# Tuning a minibinder against a bacterial CdiA-CT RNase A domain

The binder covers a patch of strands and neighbouring loops on the target, a CdiA-CT RNase A domain-containing protein from Gammaproteobacteria. This surface mixes charged side chains, aromatic rings and exposed backbone.

Target sequence: MIDRHVGKTEAELVDRVSAGNTKIASTFTDRATAQAVTSKAIDSNRSKIRDYLSGSQKGYLELDYKSPDAIGISVIRGSASAVPATNVRIIIARDFSMPEGYKIITGYPMP

Starting binder, 69 residues: MDELEKFLEGMDIEDEETIEENAKEFAKMIRALKKKGKISEEEYIKEFAGYYPSPLREDAEKYLRKFLS

The two are predicted to dock like this:
Amino acid sequence: MIDRHVGKTEAELVDRVSAGNTKIASTFTDRATAQAVTSKAIDSNRSKIRDYLSGSQKGYLELDYKSPDAIGISVIRGSASAVPATNVRIIIARDFSMPEGYKIITGYPMP
Amino acid sequence: MDELEKFLEGMDIEDEETIEENAKEFAKMIRALKKKGKISEEEYIKEFAGYYPSPLREDAEKYLRKFLS
């Protein structure tokens, strides 16, 4: 899932939204950017993660982070051109086999 | 249940076009569990929807309730 959001071209994102599977397609500029901003998103949501891991919530946890700079682009279905993305959403799952107690399911930029 | 968990973890939670079919299939699994014994449908509904990010979570819950009604 994360690989679909790293280092993609605008044309690849346009193809994805045109196929009808999603209304928006996004990509981080590159893997280094994705890794750095994911770490920042985790760090800024520590309390939310702690509560999720110690609670009984089923399913995944949704984390949001706003970067001060654009960290990728998004293409919106029906739009002619990509827009810069400064928001990041990370999806995690409880996984007690991991040292952190969770694993990252996916992550993507948002405008 | 390992089978339900594998299904839920196999869903493409970013693919809006598959939400309805995933809900339909998960509803079949819930109905099979009901035939085997008493279950909490509401807990399974919340679990299914909880795998999807916002705003898709609401659509997922709506579809699943529709197929269970």

Every structure and every effect on binding here is a computed prediction, not a measurement. Each trial makes one substitution in the parent, the best binder so far.

## 1. G50→L

Q: Is G50→L an upgrade?

A: No, it is a large predicted downgrade. In the parent, G50 in helix 3 makes a backbone-to-backbone hydrogen bond with target Y60. With leucine, the binder has no reliable modelled placement, so contacts cannot explain the loss.

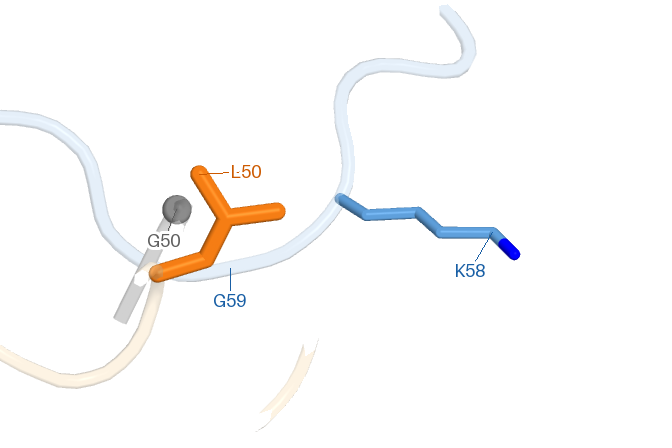
G50→L beside target K58 and G59, with the old residue gray, the new one orange and target residues blue. Here and below, any dashes link polar atoms that lie close in one sampled model; some don't hold up in repeat predictions, and the text doesn't count them.

## 2. L4→F

Q: Does the L4→F variant bind less well than the parent?

A: Yes, it is predicted to bind far less well. Binder L4, in helix 1, has no stable target contact, and the variant's docking is uncertain. The larger ring may disturb the binder's own packing.

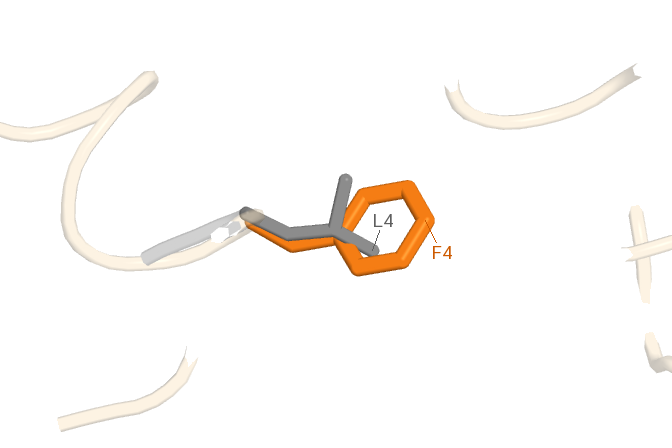
L4→F, overlaid on the parent's pose, with no target residue close enough to draw.

## 3. P55→E

Q: True or false: P55→E changes binding very little.

A: False; predicted binding improves, and the substitution is kept. Proline at this helix 4 position makes no lasting target contact. Glutamate forms a salt bridge with target R89, which seems to outweigh the nearby negative charge of target E62. Binder I13 and P53 also gain contact with target I91.

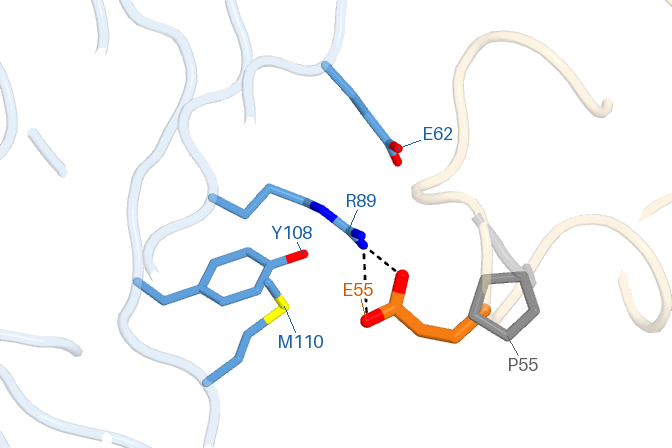
P55→E with target E62, R89, Y108 and M110.

## 4. S54→D

Q: Does S54→D make the binder stickier?

A: No, it is modelled as far less sticky. Binder S54, in helix 4, hydrogen-bonds to target E62 through both backbone and side chain. The variant finds no convincing fit, plausibly because aspartate replaces a hydrogen-bond donor with a charge that repels that glutamate.

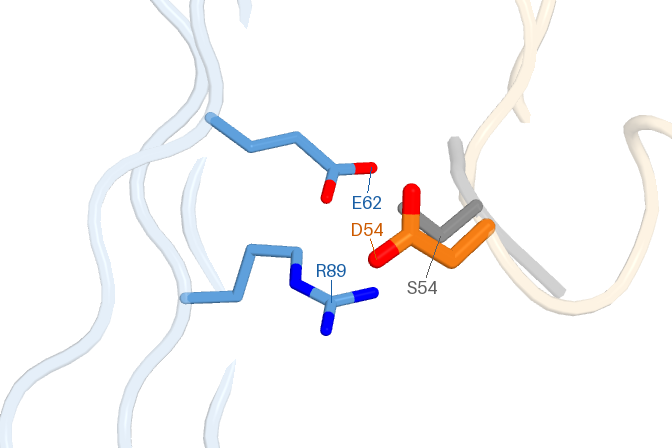
S54→D, overlaid on the parent's pose, with target E62 and R89.

## 5. L8→W

Q: Could you tell me whether L8→W improves affinity?

A: No, predicted affinity drops sharply. Binder L8, in helix 1, only grazes target Y60, and the tryptophan variant cannot be placed with confidence. Its bulky ring may not fit among the binder's helices.

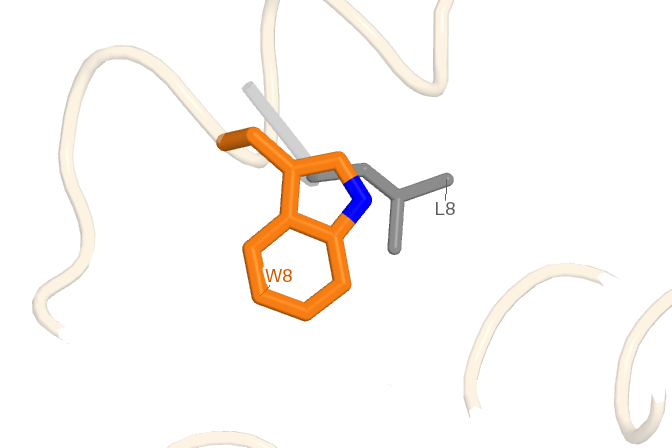
L8→W, overlaid on the parent's pose, with no target residue close enough to draw.

## 6. P53→Y

Q: What does P53→Y do to complex formation?

A: Complex formation is predicted to be strongly disfavoured. Binder P53 sits in a loop and rests against target I91, whereas tyrosine leaves the docking unresolved. Proline's compact, rigid ring may both suit that hydrophobic spot and position binder S54 and E55.

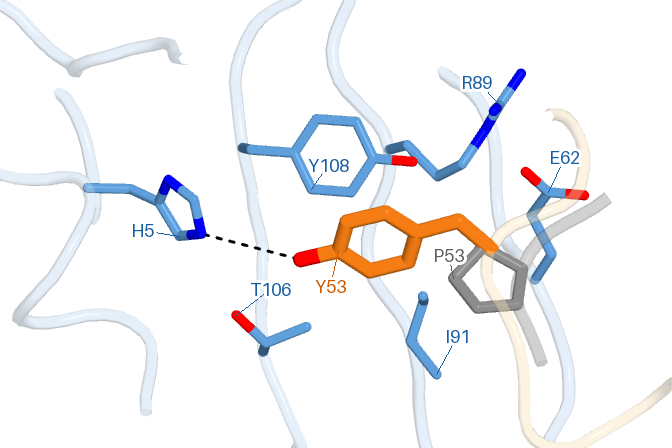
P53→Y with target residues including E62, R89, I91 and Y108.

## 7. G50→L

Q: With E55 now in the parent, is G50→L an upgrade?

A: Yes, it is a predicted upgrade, and it is carried forward. Glycine in this parent only brushes target Y60. Leucine makes a backbone-to-backbone hydrogen bond with that tyrosine and lies against target K58, whose long side chain offers a hydrocarbon surface.

Only P55→E separates this variant from the one in trial 1. Perhaps the added salt bridge steadies the binder enough for leucine to become useful.

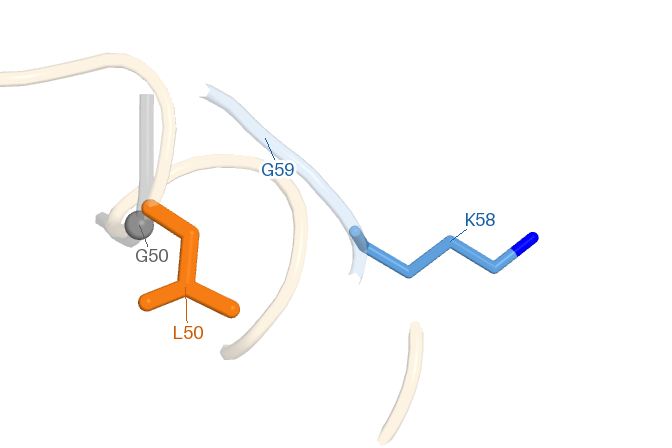
G50→L with target K58 and G59.

## 8. L50→I

Q: Does the L50→I variant bind less well than the parent?

A: Yes, its computed binding is weaker. Isoleucine touches target K58 and G59 but loses the backbone hydrogen bond to target Y60. Branching closer to the backbone may spoil the geometry of that bond.

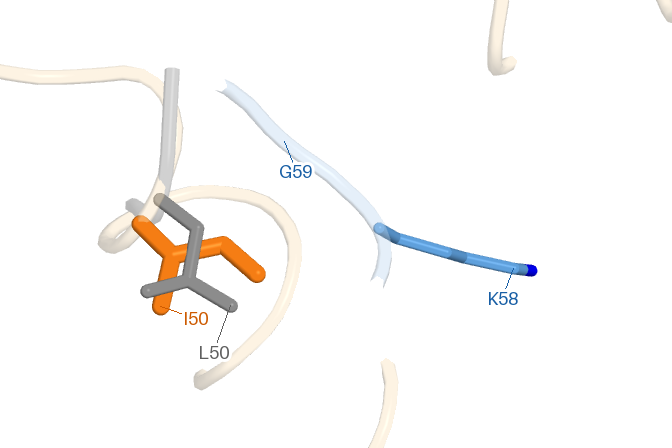
L50→I with target K58 and G59.

## 9. S54→D

Q: True or false: with L50 in the parent, S54→D changes binding very little.

A: False; predicted binding deteriorates badly. Serine's hydrogen bonds to target E62 again give way to an uncertain complex. Binder L50 does not rescue what is probably a charge clash.

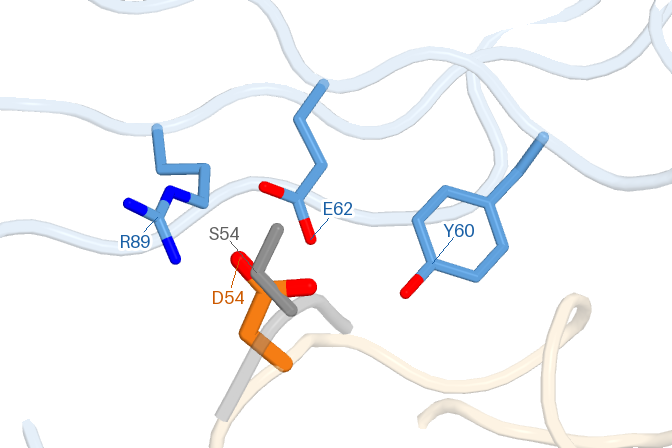
S54→D with target Y60, E62 and R89.

## 10. E9→R

Q: Does E9→R make the binder stickier?

A: Yes, it is predicted to be stickier, and this variant becomes the parent. Glutamate in helix 1 hardly reaches target Y60. Arginine lies against that ring and hydrogen-bonds to the backbone of target R94. Its length and hydrogen-bond donors likely explain the gain, which comes despite binder E16 losing its packing against target N21.

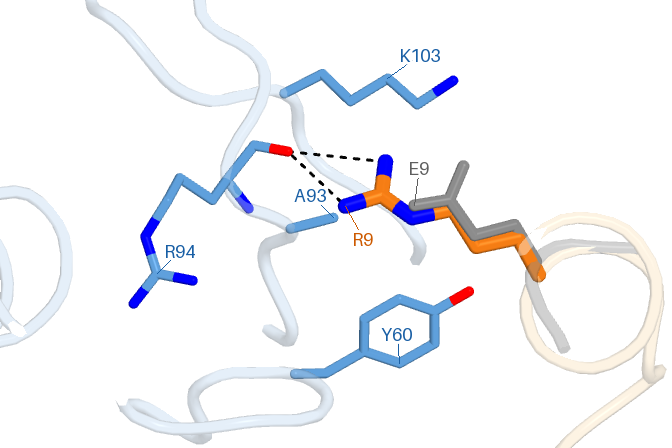
E9→R with target Y60, A93, R94 and K103.

## 11. E61→L

Q: Does E61→L improve affinity?

A: No, expected affinity is about steady, so the parent stays. Neither side chain at this helix 4 position holds a target contact. Binder E55 gains a hydrogen bond to target Y108, without evident benefit.

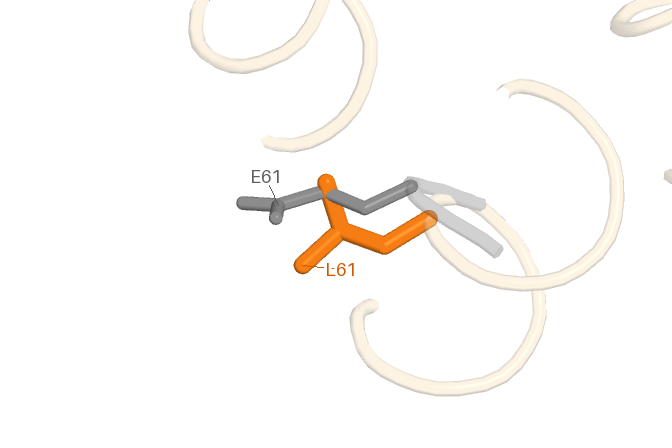
E61→L, with no target residue close enough to draw.

## 12. Y51→S

Q: How does Y51→S affect complex formation?

A: It is predicted to disfavour the complex heavily. Binder Y51, in helix 3, covers target G59 and Y60, while serine reaches only the latter. A new hydrogen bond from the backbone of binder L8 to target Y60 does not compensate, suggesting that the broad aromatic surface matters.

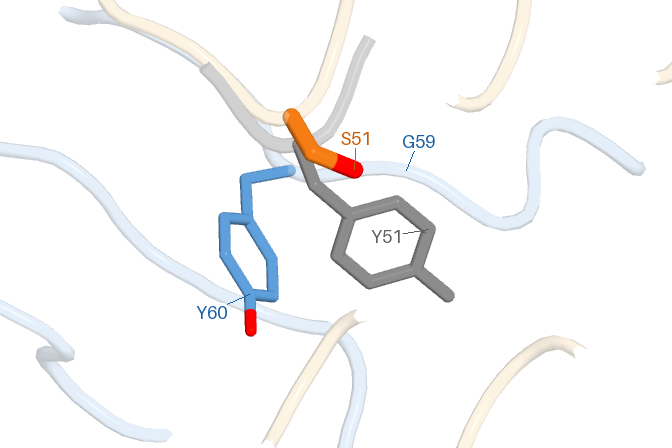
Y51→S with target G59 and Y60.

## 13. R9→N

Q: Is R9→N an upgrade?

A: No, it is a computed downgrade. Asparagine makes a backbone hydrogen bond to target Y60, but seems too short to reproduce arginine's packing on that ring or its bond to target R94. Binder I13 and E17 lose their packing against target I91 and N21, respectively, although binder E55 gains a hydrogen bond to target Y108.

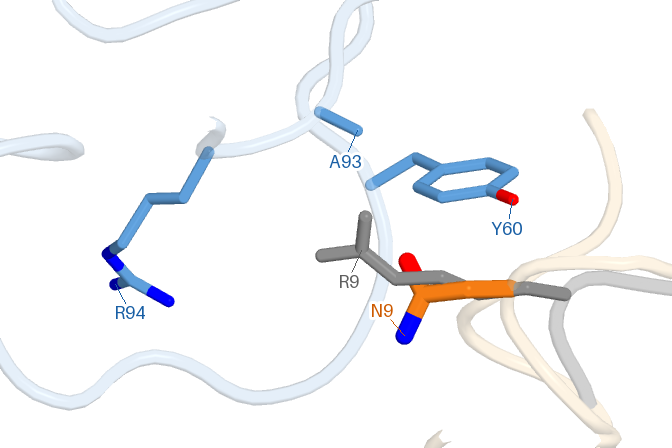
R9→N with target Y60, A93 and R94.

## 14. E14→D

Q: Does the E14→D variant bind less well than the parent?

A: No, it is predicted to bind about as well, and the parent is retained. Both acids in this binder loop pack against and hydrogen-bond to target H5 and T106. Aspartate trades the salt bridge with target R4 for packing, leaves target Y108 and hydrogen-bonds to the backbone of target M1.

Among other shifts, binder E47 gains a salt bridge with target K58, while binder E16 loses its backbone bond to target N21. The gains and losses appear to cancel.

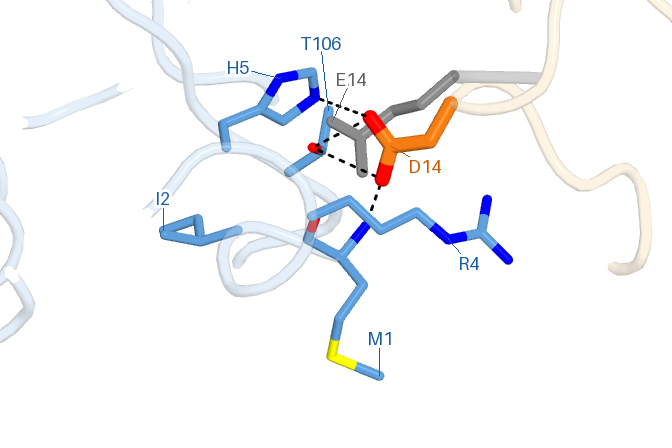
E14→D, with the parent overlaid on the variant's pose, beside target M1, I2, R4, H5 and T106.

## 15. R9→V

Q: True or false: R9→V changes binding very little.

A: False; modelled binding deteriorates. Valine merely skims target Y60, and its side chain cannot hydrogen-bond to target R94. Binder I13 and E17 lose their packing against target I91 and G20, respectively, while binder E55 again bonds to target Y108. As with asparagine, reach seems to be lacking.

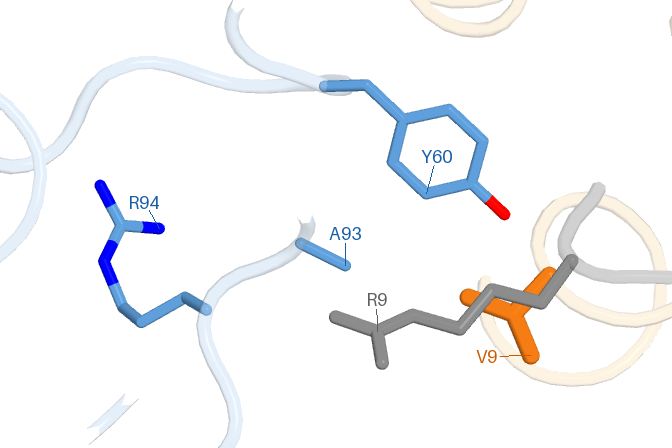
R9→V with target Y60, A93 and R94.

## 16. P53→D

Q: What is the outlook for complex formation with P53→D?

A: It is predicted to be strongly disfavoured. Aspartate gains a salt bridge with target R89 and a hydrogen bond to target Y108, but gives up proline's contact with target I91 and sits near the like-charged target E62. Together with the tyrosine result, this suggests that proline's shape matters more than extra polar contacts.

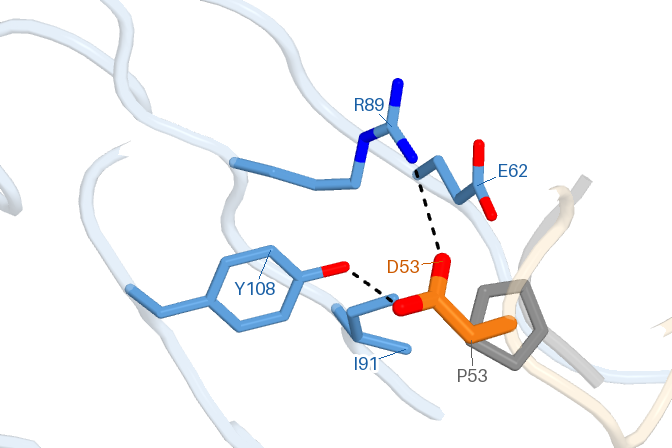
P53→D with target E62, R89, I91 and Y108.

## What this target wants from a binder

The best design carries E9→R + G50→L + P55→E. It is predicted to bind far better than the starting binder, with a confidently modelled interface.

Final sequence: MDELEKFLRGMDIEDEETIEENAKEFAKMIRALKKKGKISEEEYIKEFALYYPSELREDAEKYLRKFLS

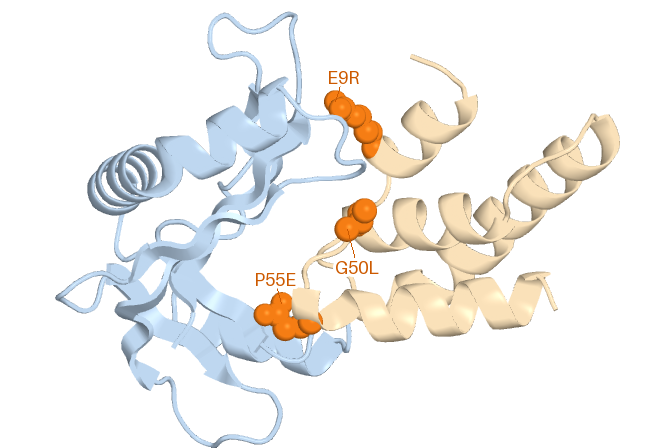
The final complex, with the target pale blue, the binder pale orange and the side chains of E9→R + G50→L + P55→E as orange spheres.

Around target K58, G59 and Y60, the predictions favour leucine at binder position 50, provided E55 is present, and a broad ring at 51. At position 9 they favour arginine, which also reaches the backbone of target R94.

Along the target strands bearing I91, E62 and R89, they favour a matching run on the binder: proline at 53 for packing, serine at 54 for hydrogen bonds and glutamate at 55 for a salt bridge. Either acid at binder position 14 serves target H5 and T106.

The predictions argue against large rings at binder positions 4 and 8, short side chains at 9 and 51, isoleucine at 50, tyrosine or aspartate at 53, and a negative charge at 54.